The target was the EscF/YscF/HrpA family type III secretion system needle major subunit from Aeromonas.

Target sequence: MDNVKALLNTSVADAKSSLECLLMSNPQQALDDAQLAVDFINQYGQAINQKSRMAMLATIVSKARKRLVK

Starting antibody Fv, with heavy (HC) and light (LC) chains each numbered sequentially: VH: QVQLVQSGAEVKKPGASVKVSCKASGYTFTDFAMHWVRQAPGQGLEWMGRINPLDGNTKYAPRLQDRVTMTRDTSTSTVYMELSSLRSEDTAVYYCARPLLNKYGAYWGQGTTVTVSS VL: DVVMTQSPLSLPVTLGQPASISCKSSQSLVDVLGVNRLHWFQQRPGQSPRRLIYKASNRDSGVPDRFSGSGSGTDFTLKISRVEAEDVGVYYCMQNIQQPYTFGQGTRLEIK

Predicted complex (target, then binder):
């Protein structure tokens, strides 16, 4: 939960950096955290810098899925 | 373990108000929105609205917006739903729910029966 | 508002036979991640609703593998491969692509 709160409450750039680091060490966790962040955004119906944040999260999910296929 | 415990059944007259409580336990109360869903006898489910317990922000279904108010008390981890100007068609079971619809599960209160009769 | 339409509304089934419930939405339920924001709930007589399937096809913990969900976009299906007595109840689809969240009308499954 604390990681997901940070993804929503820090800048998009900081959230992206955190998730990209996680992609390298644990792509499944990066996928899970990004998906949970989107679930929270949908639950509340709004987020700070929502358009950019959603786009960043979608990119992370795509990258994680590619790593997990192998 | 997550639990949502609601207040007891209510009998009301048309034109009155009802306030149903939902006490949450087993998780960080302010991390998840709380939703209210009602079900008239023999009918389907109707979403009424939700509250963000962190800041108190609400969104209500347009059909109920003029009559519903949701509040919370973070010190007791409790959400309240108040429905005013009651009509007989408001007779229903009222559920609170934490419906974060992913692997973390969806949780429902036991339901509170509200009966509106003349 | 997203309109959710279920069929059939009443579904009598012989024990051990398959059952299939359709849910159609008035607009796509696919989010920016490519995820179908469509979920299935079961409500047994006298009980609160219970989640069966989330995000179109993922079974919740403790849900028997005779339940499966499929579909994408606007057309979704819940299947029960072999109906058992405990499956009696009302089944609802629900979307959470946008608020207000909306449910299908419900499908009442009964044993004939």
């Amino acid at each position: 939960m604390d990681n997901v709160k940070a993804l929503l409450n820090t800048s998009v750039a900081d959230a992206k950096s955190s998730l990209e680091c996680l992609l390298m060490s644990n792509p499944q966790q990066a996928l899970d955290d990004a998906q949970l962040a989107v679930d929270f955004i949908n639950q509340y119906g709004q987020a700070i810098n929502q358009k950019s944040r959603m786009a960043m999260l979608a990119t992370i999910v795509s990258k994680a899925r590619k790593r997990l296929v192998k | 373990q997550v639990q949502l415990v609601q207040s007891g059944a209510e009998v009301k007259k048309p034109g009155a108000s009802v306030k149903v409580s939902c006490k949450a336990s087993g998780y960080t109360f302010t991390d998840f929105a709380m939703h209210w869903v009602r079900q008239a006898p023999g009918q389907g489910l109707e979403w009424m609205g939700r509250i963000n317990p962190l800041d108190g922000n609400t969104k209500y279904a347009p059909r109920l917006q003029d009559r519903v108010t949701m509040t919370r008390d973070t010190s007791t981890s409790t959400v309240y739903m108040e429905l005013s100007s009651l009509r007989s068609e408001d007779t229903a079971v009222y559920y609170c729910a934490r419906p974060l619809l992913n692997k973390y599960g969806a949780y429902w209160g036991q339901g509170t029966t509200v009966t509106v009769s003349s | 508002d997203v309109v959710m339409t279920q069929s059939p509304l009443s579904l009598p089934v012989t024990l051990g036979q398959p059952a299939s419930i359709s849910c159609k939405s008035s607009q796509s339920l696919v989010d920016v991640l490519g995820v179908n924001r469509l979920h299935w709930f079961q409500q047994r007589p006298g009980q609160s609703p219970r989640r069966l399937i989330y995000k179109a096809s993922n079974r919740d913990s403790g849900v028997p593998d005779r339940f499966s969900g499929s579909g994408s976009g606007t057309d979704f299906t819940l299947k029960i491969s072999r109906v058992e007595a405990e499956d009696v109840g009302v089944y609802y689809c629900m979307q959470n692509i946008q608020q207000p969240y909306t449910f299908g009308q419900g499908t009442r499954l009964e044993i004939k």

All structures and binding outcomes below came from computational predictions, not from measurement.

## Step 1: LC L33I

In CDR-L1, LC Leu33 lay against target Gln35, Val38, Ala58 and Val61, and its backbone hydrogen-bonded to target Arg65. Predicted binding improved after L33I, and the variant became the working design. Isoleucine kept the same partners, while HC Leu100 gained contact with target Gln43. The β-branched side chain may have fitted this largely nonpolar helical surface better.

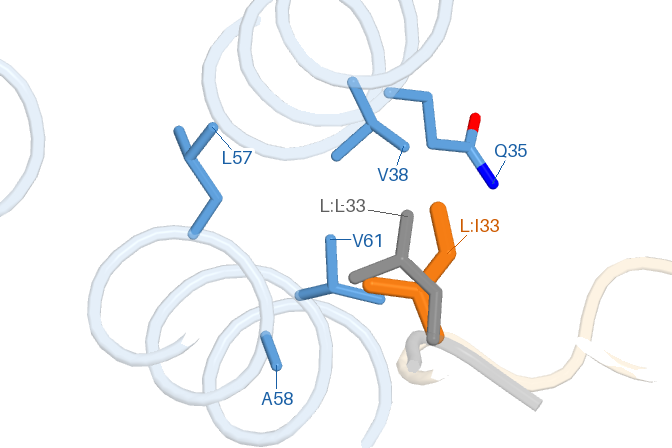
LC L33I beside target Gln35, Val38, Leu57, Ala58 and Val61, with the old side chain gray, the new orange and target residues blue. In every panel, a dashed line is a polar contact in that particular model; the text goes by what most predictions agree on, which may be fewer bonds.

## Step 2: LC Y101H

LC Tyr101, in CDR-L3, hydrogen-bonded to the backbone of target Asn42. Judged against the working design, the variant's modelled hold was neither firmer nor looser, and tyrosine stayed. Histidine only grazed Asn42, suggesting that the hydrogen bond had contributed little.

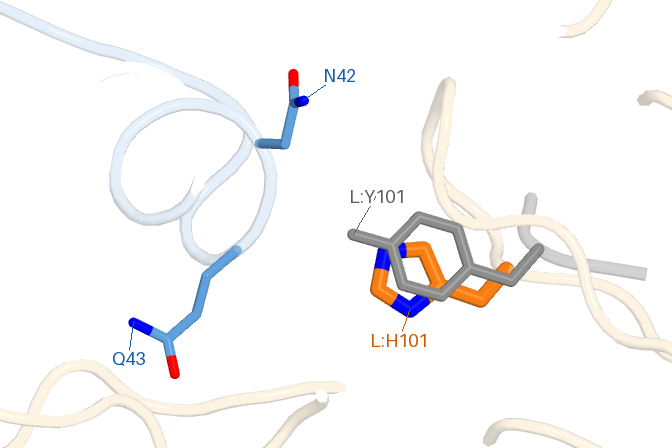
LC Y101H with target Asn42 and Gln43.

## Step 3: HC N102L

HC Asn102, in CDR-H3, formed a hydrogen bond with target Asp39. Built from the working design, the N102L variant was predicted to be the weaker binder and was dropped. Leucine scarcely reached Asp39, and HC Leu100 lost contact with target Phe40 and Gln43. Removing a hydrogen-bond donor beside the carboxylate was a likely cause.

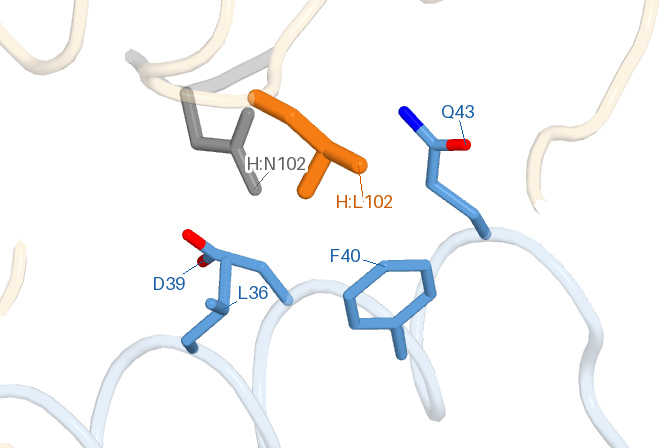
HC N102L with target Leu36, Asp39, Phe40 and Gln43.

## Step 4: LC Y101W

LC Tyr101, still bonded to the target Asn42 backbone, was changed to tryptophan. The computed effect on binding was positive, and the substitution was carried forward. Tryptophan rested against target Gln43, whose backbone gained a hydrogen bond with HC His35, while LC Arg37 and LC Asn96 engaged Asn42. The larger ring probably helped seat both chains around the end of this target helix.

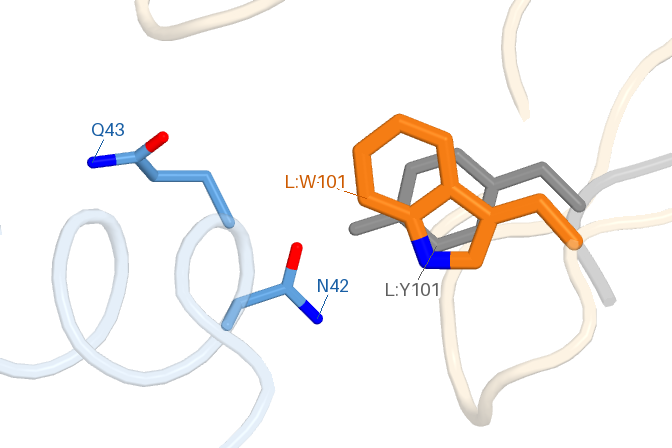
LC Y101W with target Asn42 and Gln43.

## Step 5: HC P99S

HC Pro99, in CDR-H3, made only glancing contact with target Gln43. The variant's predicted affinity was lower than that of the working design, so proline stayed. Serine touched Gln43 just as lightly, but HC His35 lost its bond to that residue, and HC Leu100 no longer packed against target Phe40 and Gln43. Proline's rigidity may have positioned these neighbors.

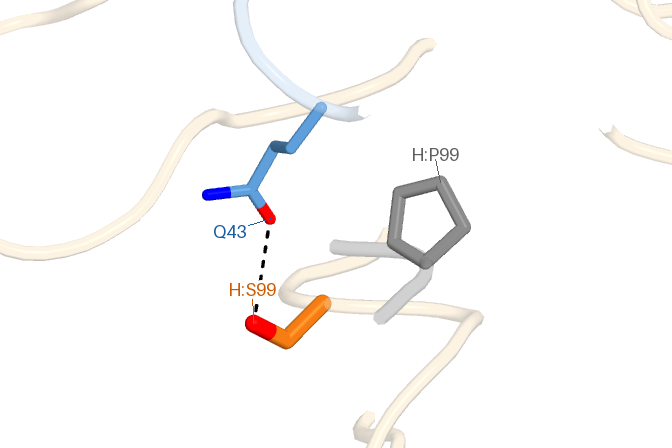
HC P99S with target Gln43.

## Step 6: HC D31W

In CDR-H1, HC Asp31 formed a salt bridge with target Lys5 and a backbone hydrogen bond to target Tyr44. Of the working design and the variant, the better predicted binder was the working design, which was retained. Tryptophan preserved the backbone bond and contacted target Met1 and Asp2, but this apparently did not repay the lost charge pair.

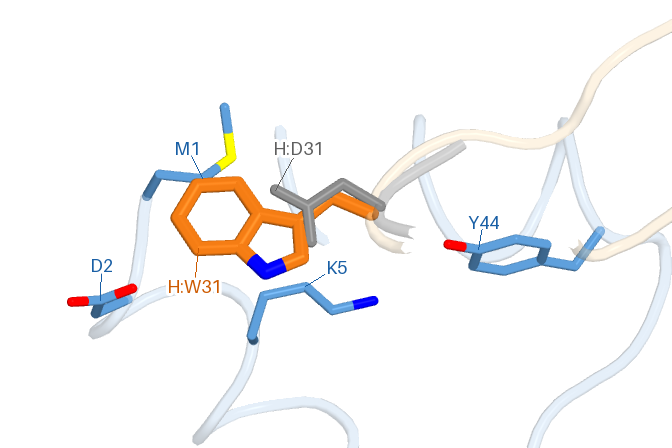
HC D31W with target Met1, Asp2, Lys5 and Tyr44.

## Step 7: HC L101F

HC Leu101, in CDR-H3, had no persistent contact with the target. Modelled binding improved after L101F, which joined the working design. Phenylalanine merely brushed target Asp39. Elsewhere, HC Phe32 met target Gln43 and HC Asn52 hydrogen-bonded to target Gln46 and the Tyr44 backbone, although some other contacts lapsed. The benefit was probably indirect, perhaps arising from loop packing.

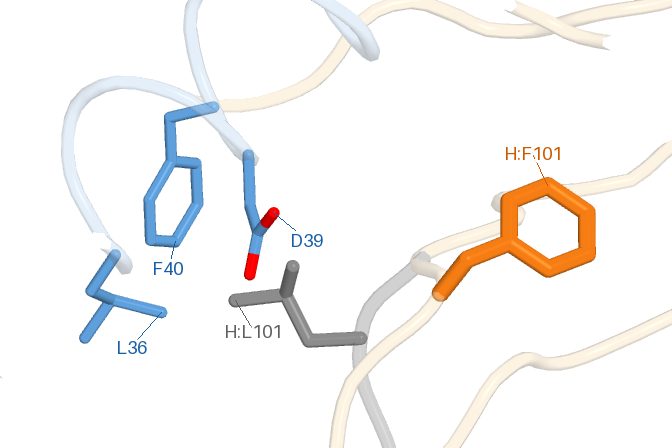
HC L101F with target Leu36, Asp39 and Phe40.

## Step 8: LC G34D

LC Gly34, in CDR-L1, lacked a stable target partner. The variant's predicted hold was about as firm as the working design's, and glycine was kept. Aspartate approached target Arg65 without forming a salt bridge, which may explain why the complementary charge added nothing.

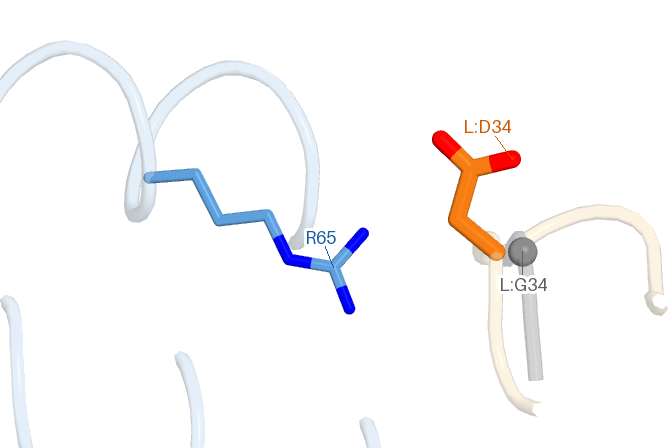
LC G34D with target Arg65.

## Step 9: LC I33L

LC Ile33, nestled against target Gln35, Val38, Ala58 and Val61, was returned to leucine. This variant was computed to bind more weakly than the working design and was set aside. Leucine had the same partners, but HC Phe32 and HC Asn52 lost the contacts gained in step 7. As in step 1, side-chain shape seemed to matter.

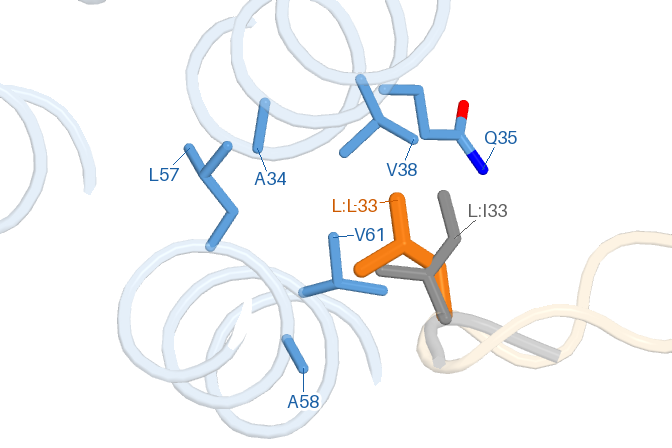
LC I33L with target Ala34, Gln35, Val38, Leu57, Ala58 and Val61.

## Step 10: LC I33Q

LC Ile33, on the same target patch, was next replaced by glutamine. The predicted effect on binding was strongly negative, and isoleucine remained. Glutamine retained the backbone bond to target Arg65 but packed only against target Val38. A polar amide was probably a poor match for this valine- and alanine-lined surface.

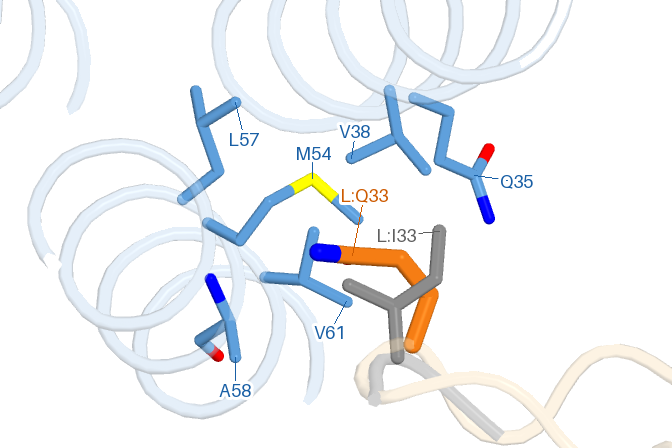
LC I33Q with target Gln35, Val38, Met54, Leu57, Ala58 and Val61.

## Step 11: HC N102Y

HC Asn102 both touched and hydrogen-bonded to target Asp39. Compared with the working design, the N102Y variant had lower expected affinity and was not adopted. Tyrosine lay against target Leu36 instead. Together with step 3, this suggested that a compact polar partner for Asp39 was worth more than nonpolar surface.

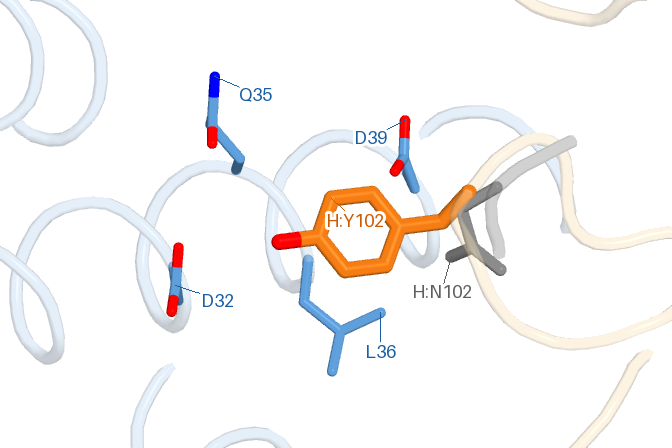
HC N102Y with target Asp32, Gln35, Leu36 and Asp39.

## Step 12: LC K55Y

LC Lys55, in CDR-L2, formed a salt bridge with target Asp39. Between the variant and the working design, the latter was by far the better predicted binder and was kept. Tyrosine hydrogen-bonded to Asp39, but a neutral hydroxyl apparently could not replace the positive charge.

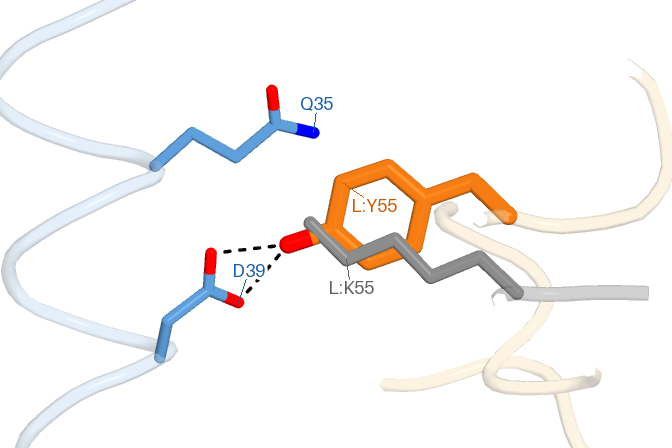
LC K55Y with target Gln35 and Asp39.

## Step 13: HC F101K

HC Phe101 had only marginal contact with target Asp39. Predicted binding was greatly reduced after F101K, so phenylalanine stayed. Lysine found no lasting target partner, and the surrounding contact changes of step 7 were reversed. Direct contacts did not explain so large a loss; a charge here may have disturbed loop packing.

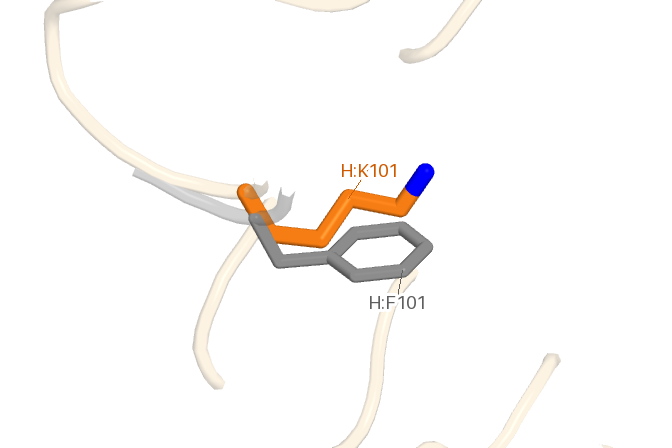
HC F101K, with no target residue near enough to be drawn.

## Step 14: HC Y104N

HC Tyr104, in CDR-H3, leaned on target Leu36. Judged against the working design, the variant's computed hold was essentially unchanged, and it was not carried forward. Asparagine made no consistent target contact, implying that the packing on Leu36 was dispensable.

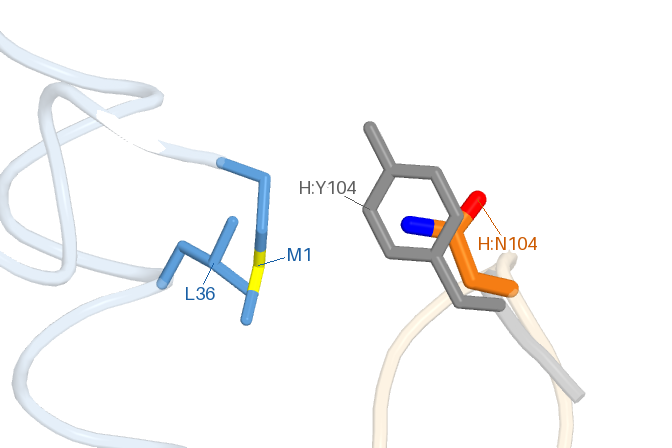
HC Y104N with target Met1 and Leu36.

## Step 15: HC P99N

The backbone of HC Pro99 now hydrogen-bonded to target Gln43. The P99N variant was predicted to be a much weaker binder than the working design and was discarded. Asparagine also bonded to Gln43, but the network around that target residue was rearranged: HC Phe32 and HC Ala33 lost interactions, HC His35 switched its bond, and HC Arg50 gained one. As with serine, losing proline's constraint on the loop was a plausible cause.

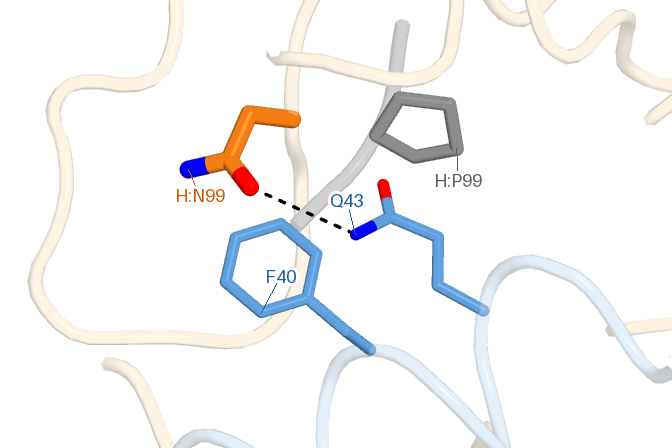
HC P99N with target Phe40 and Gln43.

## Final design and target preferences

The best design was LC L33I + LC Y101W + HC L101F. It was predicted to bind far better than the starting Fv, with moderate confidence in the modelled interface.

Final sequence: VH: QVQLVQSGAEVKKPGASVKVSCKASGYTFTDFAMHWVRQAPGQGLEWMGRINPLDGNTKYAPRLQDRVTMTRDTSTSTVYMELSSLRSEDTAVYYCARPLFNKYGAYWGQGTTVTVSS VL: DVVMTQSPLSLPVTLGQPASISCKSSQSLVDVIGVNRLHWFQQRPGQSPRRLIYKASNRDSGVPDRFSGSGSGTDFTLKISRVEAEDVGVYYCMQNIQQPWTFGQGTRLEIK

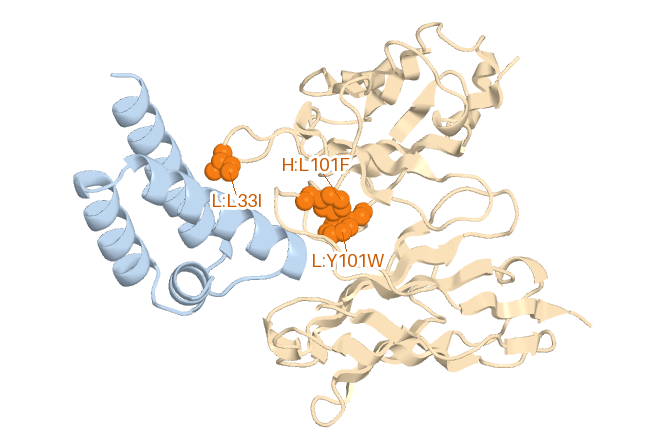
The final complex, with the target pale blue, the binder pale orange and side chains differing from the start as orange spheres.

The predictions favored a binder centered on the target helix from Gln35 to Tyr44. Target Asp39 was best met by positive charges at LC 37 and LC 55 and a small hydrogen-bond donor at HC 102, and target Lys5 by an acidic residue at HC 31. The patch around target Val38, Ala58 and Val61 called for a hydrophobic residue at LC 33, with isoleucine ahead of leucine.

Tryptophan at LC 101, phenylalanine at HC 101 and proline at HC 99 were also favored, probably for supporting their neighbors' contacts with target Asn42 to Gln46. LC 34 and HC 104 each tolerated the one substitution tried. The predictions argued against trading salt bridges for aromatic rings, placing polar or charged side chains at LC 33 or HC 101, putting bulky hydrophobic residues at HC 102, and replacing HC Pro99.